The target is a bacterial helix-hairpin-helix protein, possibly one domain of a longer chain. Folds of this family often bind DNA.

Target sequence: MTESNAAQTGEGFPKTGAPALRALLGAGYTELSQLTSVSEKELAKLHGMGPKALRILREALAERGLTFAEK

The site combines helix and loop. Target residues A18, L21, R22, L25, G26, A27 and Q34 lie in helices, while T9, G10, E11, G12, G28, Y29, T30 and E31 lie in loops. It therefore offers greasy side chains, both charges and exposed backbone.

The binder is a 79-residue minibinder.

Starting sequence: PSIESIEAKIYERIKDEKAIRLAIKIVRLVKQLEGEISERELRRMVRNAFKRAKFRNRRKAERDMREVLELALELLKLQ

Modelled complex:
């Protein structure tokens, strides 16, 4: 489980598919670490942010020792 | 497509270090989208990214934002 962290170099977002990426960018997020300030529930409200994309983001945060906000 | 030339223009046209770092992130995300973003969506992205960064000098930030948008649109056309 060590290789995906290197692929995420701290730049951008993991591959979530274009709809989820557009949702994140439309809200003004430009890097993964910014997602620690927003809850998963709030992200789920964005159009294009499906359960698979949320799982990918959650896993990417965890690989870096980070988590979504609790609220 | 020449993202390197776009990045060079960022360093040339923008002096604020925080704005430069944000601009680099934006153009790399535009490249990652490979054209799957409309011009209107890109304008929203840039505006919201600058809003979320909360620059102190709003007039300077607005000017930098317009430069970033111009360069991001240039990159989008190359895709």
């Amino acid at each position: 489980m060590t290789e995906s962290n290197a692929a995420q170099t701290g730049e951008g977002f993991p591959k979530t598919g274009a709809p989820a990426l557009r949702a994140l960018l439309g809200a003004g997020y430009t890097e993964l670490s910014q997602l620690t300030s927003v809850s998963e529930k709030e992200l789920a409200k964005l159009h294009g942010m499906g359960p698979k994309a949320l799982r990918i983001l959650r896993e990417a945060l965890a690989e870096r020792g980070l988590t979504f906000a609790e609220k | 497509p020449s993202i390197e030339s776009i990045e060079a223009k960022i360093y040339e046209r923008i002096k604020d270090e925080k704005a430069i770092r944000l601009a680099i992130k934006i153009v790399r995300l535009v490249k990652q989208l490979e054209g799957e973003i409309s011009e209107r969506e890109l304008r929203r992205m840039v505006r919201n990214a600058f809003k979320r960064a909360k620059f102190r000098n709003r007039r300077k930030a607005e000017r930098d934002m317009r430069e970033v948008l111009e360069l991001a649109l240039e990159l989008l056309k190359l895709q």

Its helix 2, the loop after it and helix 3 face the target. Binder L29 and L33 cover target L21 and L25, binder K25, R28 and E41 pair with target charges, and binder N48 and R52 reach the target's backbone. All structures here are predicted, and the verdicts on binding are computed from them, not measured. In each round, one substitution is made on the parent, the best design so far.

Binder R52, on helix 3, hydrogen-bonds to the backbone of target A27 and lies against target Y29. What does R52H do?

Prediction: R52H is predicted to be harmful, so the parent stays. The model gives H52 no firm placement. A likely reason is that histidine is shorter than arginine and usually carries less charge.

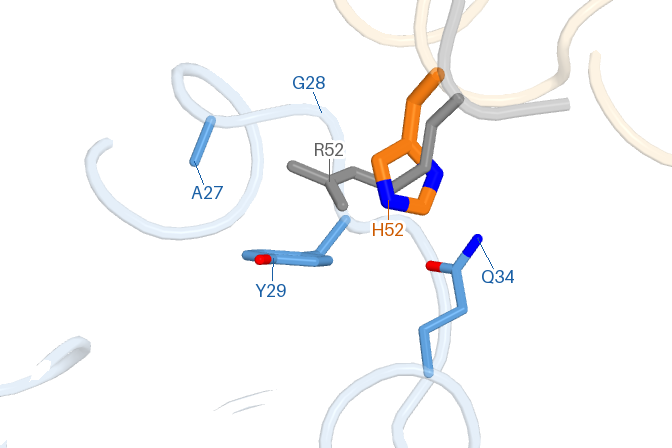
R52H on the binder, with the old side chain in gray, the new one in orange and target residues A27, G28, Y29 and Q34 in blue. Dashes in these pictures mark polar contacts in a single prediction; only those that persist from model to model count as bonds in the text.

The same arginine is now exchanged for a large aromatic residue, R52W. Can tryptophan take over beside target Y29?

Prediction: The substitution is predicted to impair binding badly, and R52 is kept. W52 has no dependable position in the model. Its bulky ring probably suits this spot poorly.

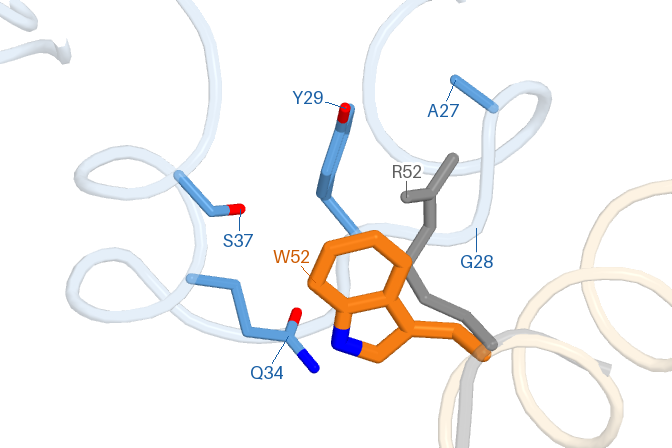
R52W on the binder, shown with target residues A27, G28, Y29, Q34 and S37.

Binder E41, on helix 3, forms a salt bridge with target R22. What follows from E41K, which reverses the charge?

Prediction: E41K is predicted to be harmful, and the parent is unchanged. K41 now sits near target R22, positive beside positive. Repulsion in place of attraction is the probable cause.

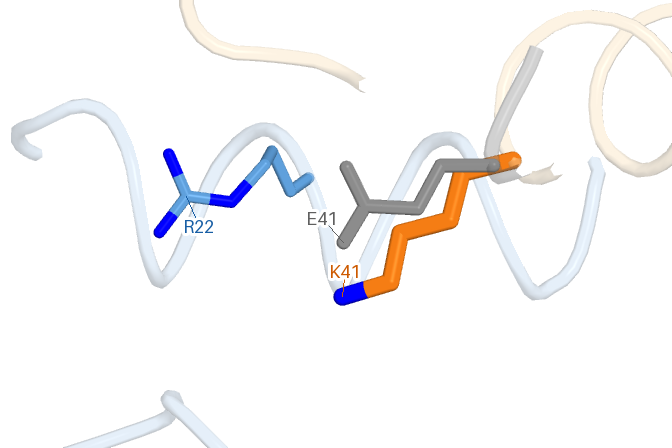
E41K on the binder, shown with target residue R22.

Binder L29, on helix 2, nestles against target F13, L25 and T30. How does the design respond to L29K?

Prediction: This round is predicted to impair binding by a wide margin, so L29 remains. The model cannot place K29 reliably. A charged side chain is likely a poor match for a patch that includes target F13 and L25.

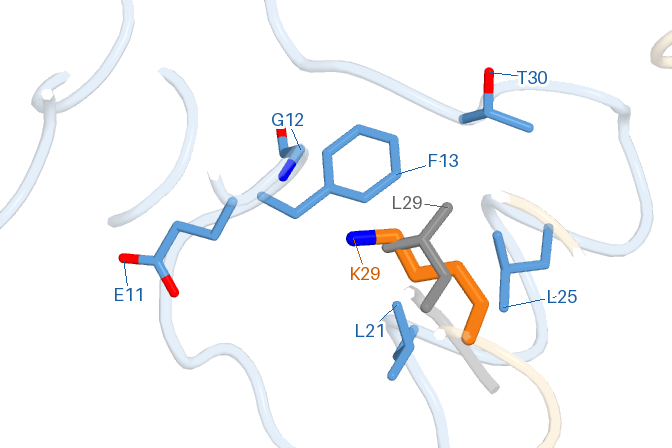
L29K on the binder, shown with target residues E11, G12, F13, L21, L25 and T30.

L29G tests the same position by removing the side chain altogether. Does losing the leucine's contacts with target F13, L25 and T30 cost the design?

Prediction: L29G is predicted to improve binding, and the design carrying it becomes the parent. G29 keeps only faint contact with target L21 and L25. The contacts do not explain the gain; perhaps a small residue simply fits better here.

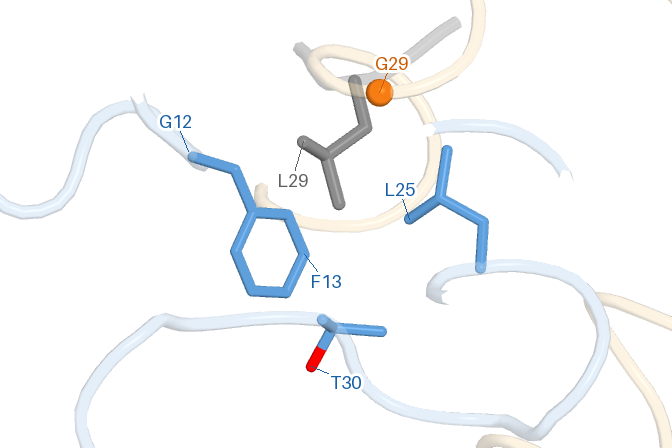
L29G on the binder, shown with target residues G12, F13, L25 and T30.

With G29 in place, attention moves to binder M45 on helix 3, which rests on target L25. What does M45Y do?

Prediction: The substitution is predicted to be harmful, and M45 stays. Y45 still rests on target L25, so the contact list does not account for the loss. Tyrosine's rigid, partly polar ring may suit the spot less well than flexible methionine.

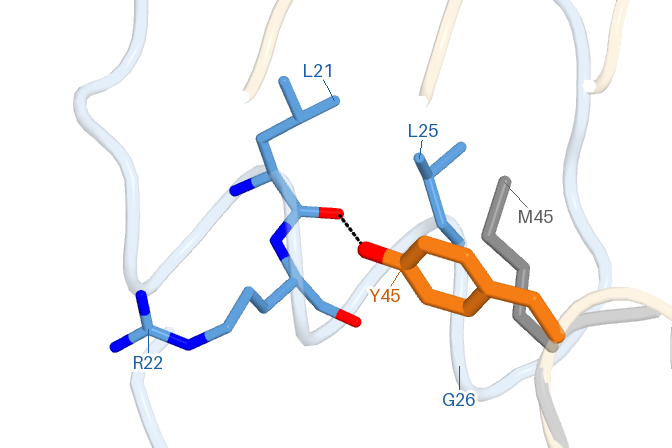
M45Y on the binder, shown with target residues L21, R22, L25 and G26.

R52H returns, this time on the parent with G29. Binder R52 still bonds to the backbone of target A27 and lies against target Y29. Is histidine any better tolerated now?

Prediction: R52H is predicted to be strongly harmful, and the parent holds. H52 keeps both of those contacts and adds target G28, yet binder Q32 loses its hydrogen bond to the backbone of target F13. That loss may contribute, but the local contacts alone do not explain so large a drop.

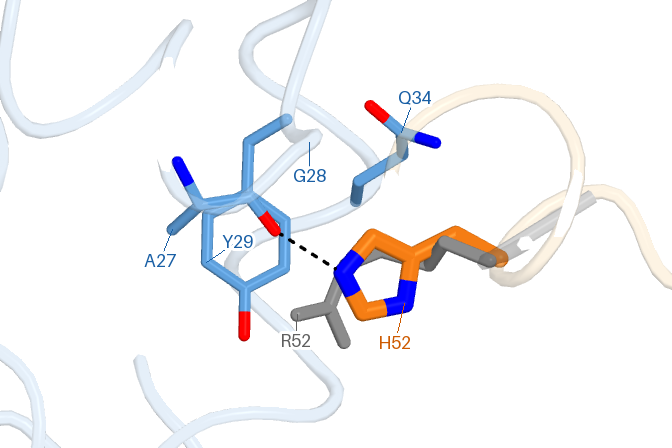
R52H on the binder carrying G29, shown with target residues A27, G28, Y29 and Q34.

Binder N48, on helix 3, hydrogen-bonds through its side chain to the backbone of target G26. What happens with N48V?

Prediction: N48V is predicted to impair binding severely, so N48 is retained. V48 touches target G28 instead, and although binder R52 gains contacts with target G28 and Y29, binder Q32 loses its bond to the backbone of target F13. Valine's side chain cannot hydrogen-bond, which is the likeliest problem.

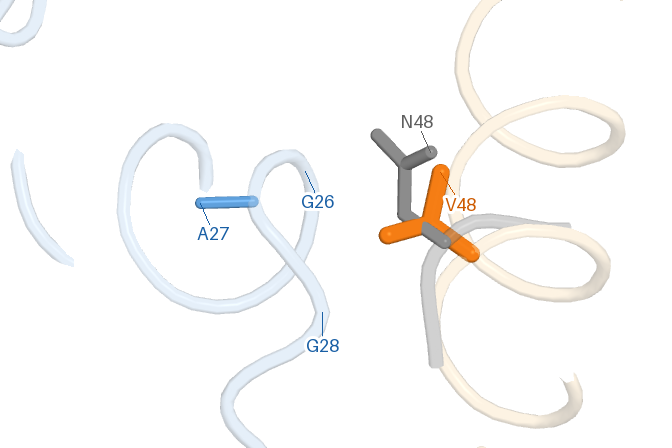
N48V on the binder, shown with target residues G26, A27 and G28.

Binder I26, on helix 2, makes only marginal contact with target T30. What does I26F, a larger aromatic residue, bring?

Prediction: I26F is predicted to be helpful, and the parent now carries F26 along with G29. F26 settles against target T30, probably because its ring offers more surface. Contacts also shift elsewhere: binder E41 regains target R22, R44 bonds to the backbone of target G26 and M45 meets target R22, while Q32 loses the F13 backbone and E36 loses target A18.

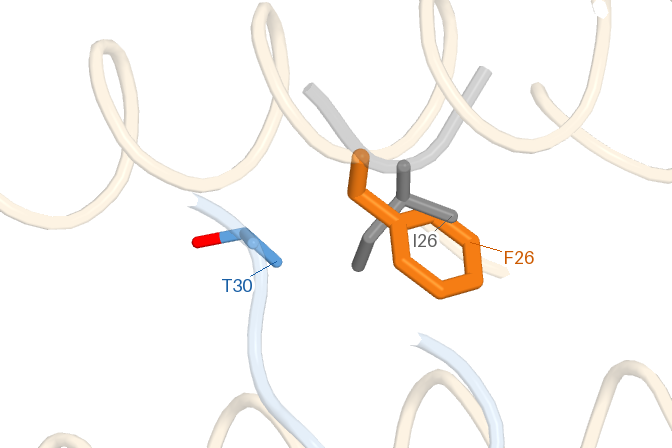
I26F on the binder, shown with target residue T30.

Binder R44, on helix 3, now hydrogen-bonds to the backbone of target G26. Does R44Y disturb the design?

Prediction: The substitution is predicted to be harmless, with no real change, and the parent keeps R44. Y44 lies against target G26 without the hydrogen bond. Contact between the ring and the glycine may make up for it.

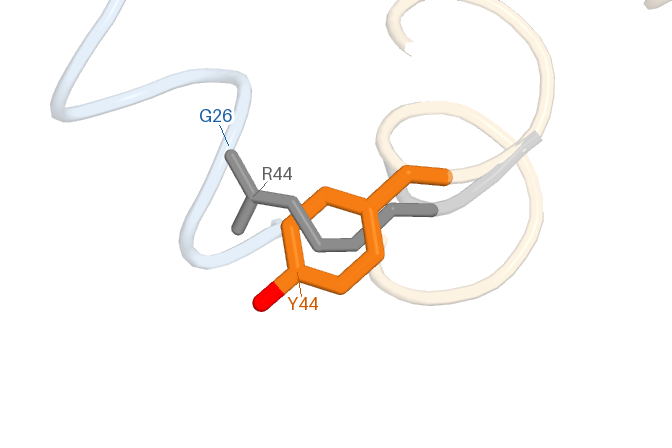
R44Y on the binder, shown with target residue G26.

Back at binder R52, which holds the backbone of target A27 and lies against target Y29, the change is R52Y. Is tyrosine, with its polar hydroxyl, a fair exchange?

Prediction: R52Y is predicted to impair binding, and R52 stays. Y52 actually gathers several contacts: target Y29 and Q34, the backbone of Q34, and S37. More contacts do not mean a better design here; the stiff ring may be a poor fit.

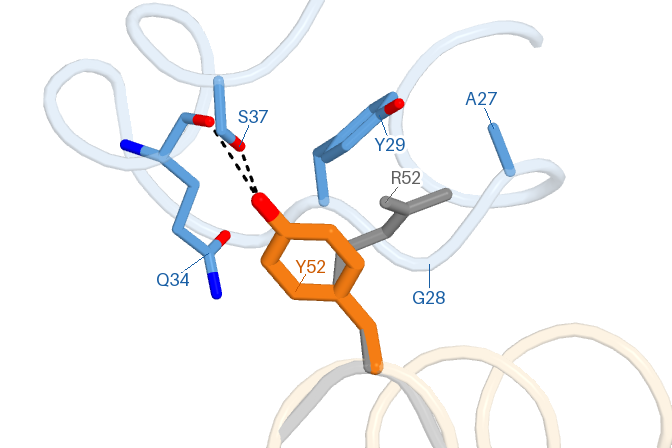
R52Y on the binder, shown with target residues A27, G28, Y29, Q34 and S37.

Binder L33, in the loop after helix 2, sits among target A18, L21, R22 and L25. What does L33H do to this greasy contact?

Prediction: L33H is predicted to be harmful, so the leucine remains. H33 keeps target L21 and R22 but loses A18 and L25, even as binder Q32 recovers its bond to the backbone of target F13. Histidine is more polar than leucine, a likely handicap against these aliphatic neighbors.

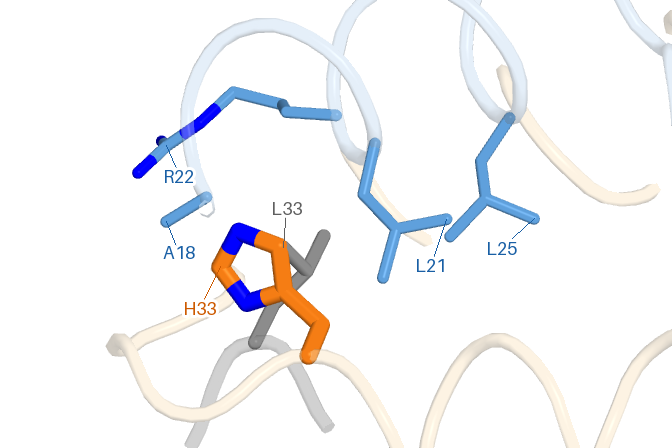
L33H on the binder, shown with target residues A18, L21, R22 and L25.

Binder Q32, at helix 2, leans on target L21. How much is lost with the shorter Q32S?

Prediction: Very little; Q32S is predicted to be harmless, and the parent is not replaced. S32 only grazes target L21. The glutamine's contact there seems to contribute little.

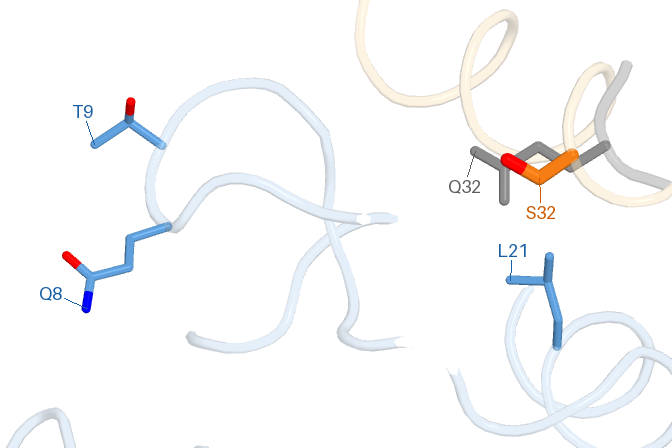
Q32S on the binder, shown with target residues Q8, T9 and L21.

R52K keeps the positive charge at binder position 52, where arginine bonds to the backbone of target A27 and lies against target Y29. Is the charge enough?

Prediction: R52K is predicted to be harmless, leaving the parent as it is. K52 rests on target G28 and Y29 but gives up the bond to A27. Lysine is also long, flexible and positive, which may be why it is tolerated.

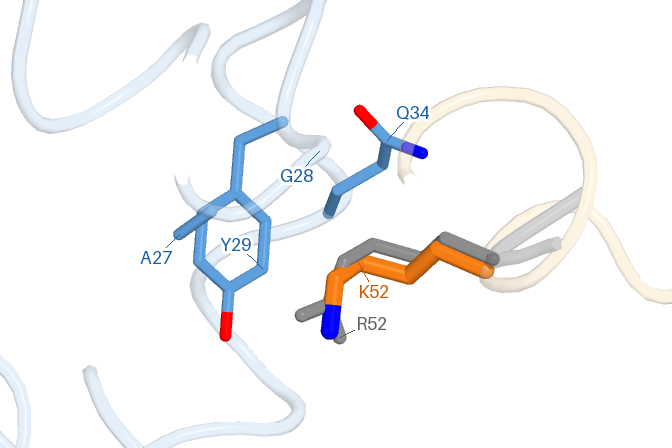
R52K on the binder, shown with target residues A27, G28, Y29 and Q34.

Binder K25, on helix 2, lies along target T30 and E31. What does K25N do, given that it removes a positive charge near target E31?

Prediction: K25N is predicted to improve binding, and the parent now carries N25, F26 and G29. N25 hydrogen-bonds to the backbone of target G10 and T30 and still touches T30, while binder R21 comes to rest on target T9 and G10. Asparagine's compact polar group probably suits this exposed backbone.

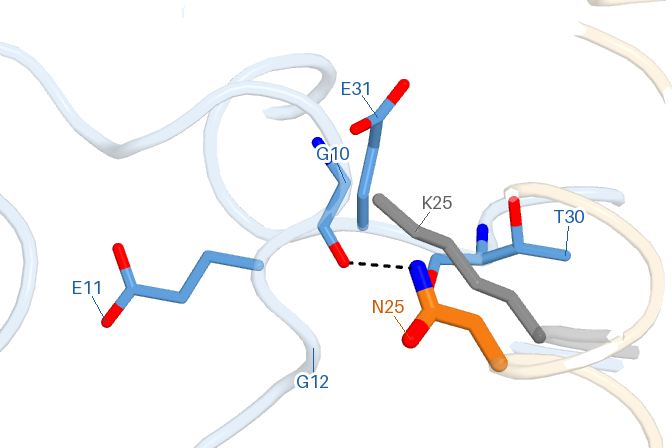
K25N on the binder, shown with target residues G10, E11, G12, T30 and E31.

Binder E34, in the loop after helix 2, has no lasting contact with the target. Can E34T give it a role?

Prediction: E34T is predicted to be harmless, and the parent stands. T34 touches target A18, and its own backbone hydrogen-bonds to target R22, but binder M45 loses its contact with R22. The gain and the loss may offset each other.

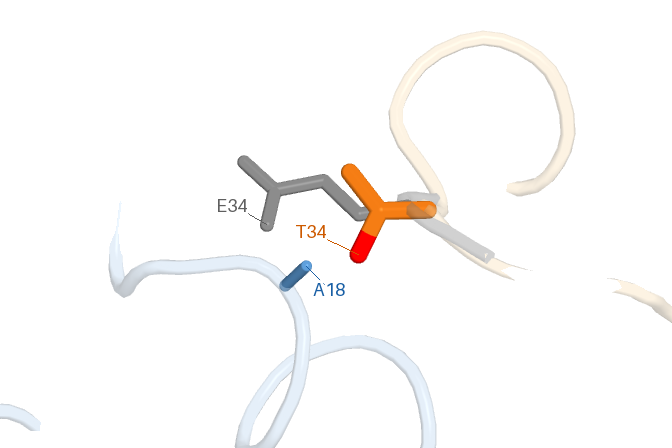
E34T on the binder, shown with target residue A18.

In the current parent, binder R52 hydrogen-bonds to the backbone of target A27 and to target Y29, which it also lies against. What does the much smaller R52T cost?

Prediction: R52T is predicted to be harmless, though the parent keeps its arginine. T52 sits against target G28 and Y29 without those hydrogen bonds, and binder A49 loses target G28. The arginine's bonds therefore seem dispensable in the model, and a small side chain appears to fit.

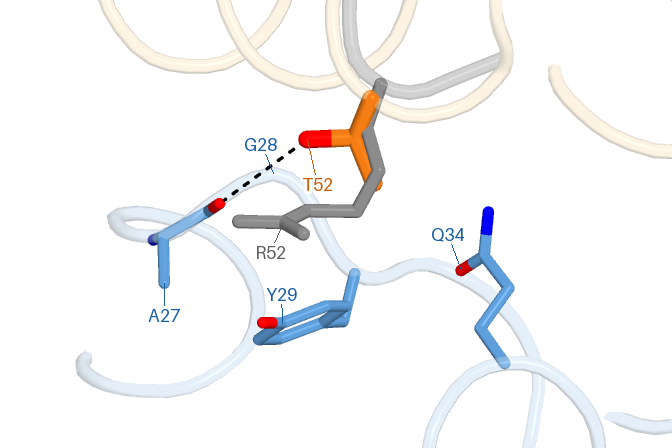
R52T on the binder, shown with target residues A27, G28, Y29 and Q34.

Binder R44 hydrogen-bonds to the backbone of target G26. Does R44N, with a shorter polar side chain, matter?

Prediction: R44N is predicted to be harmless, and R44 is kept. N44 has no stable contact with the target, and binder M45 loses target R22. The arginine's bond appears to add little.

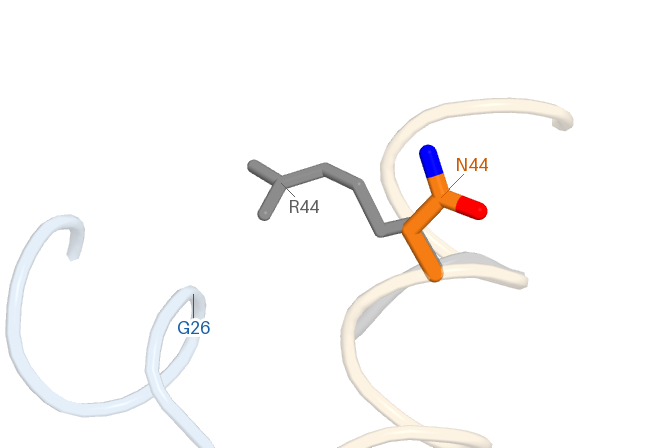
R44N on the binder, shown with target residue G26.

The best design is thus the parent with K25N, I26F and L29G, predicted to bind far better than the start.

Final sequence: PSIESIEAKIYERIKDEKAIRLAINFVRGVKQLEGEISERELRRMVRNAFKRAKFRNRRKAERDMREVLELALELLKLQ

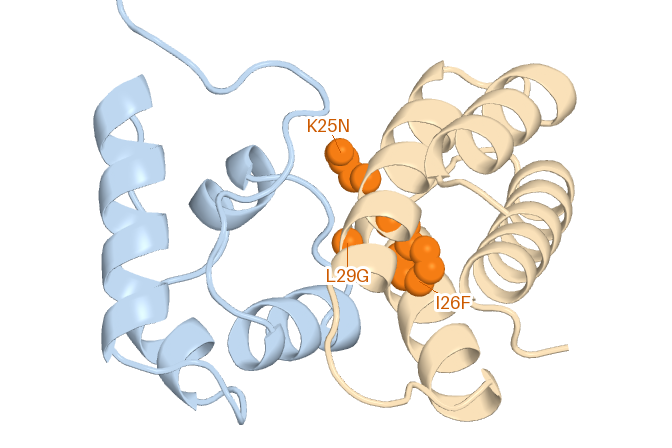
The whole final complex, with the target in pale blue, the binder in pale orange and the side chains that differ from the start as orange spheres.

What does this target want from a binder? Along helix 2, the predictions favor a compact polar residue at position 25, able to reach the backbone of target G10 and T30, and an aromatic one at 26 against target T30. At 29 they favor glycine over leucine and strongly disfavor lysine, though the contacts do not show why glycine helps. In the loop, a greasy residue at 33 suits target L21 and its neighbors better than histidine.

On helix 3, the predictions favor a negative charge at 41 facing target R22, methionine over tyrosine at 45, and a side chain at 48 that can hydrogen-bond to the backbone of target G26. Position 52 accepts arginine, lysine or threonine, but histidine, tryptophan and tyrosine are all predicted to be harmful, even when they make contacts. Positions 32, 34 and 44 tolerate the changes tried.

Things to avoid, then, are a positive charge near target R22 at position 41, a charged side chain at 29, a purely greasy one at 48 and ring-bearing residues at 52. Counting contacts is not enough: some substitutions keep or gain them and are still predicted to impair binding.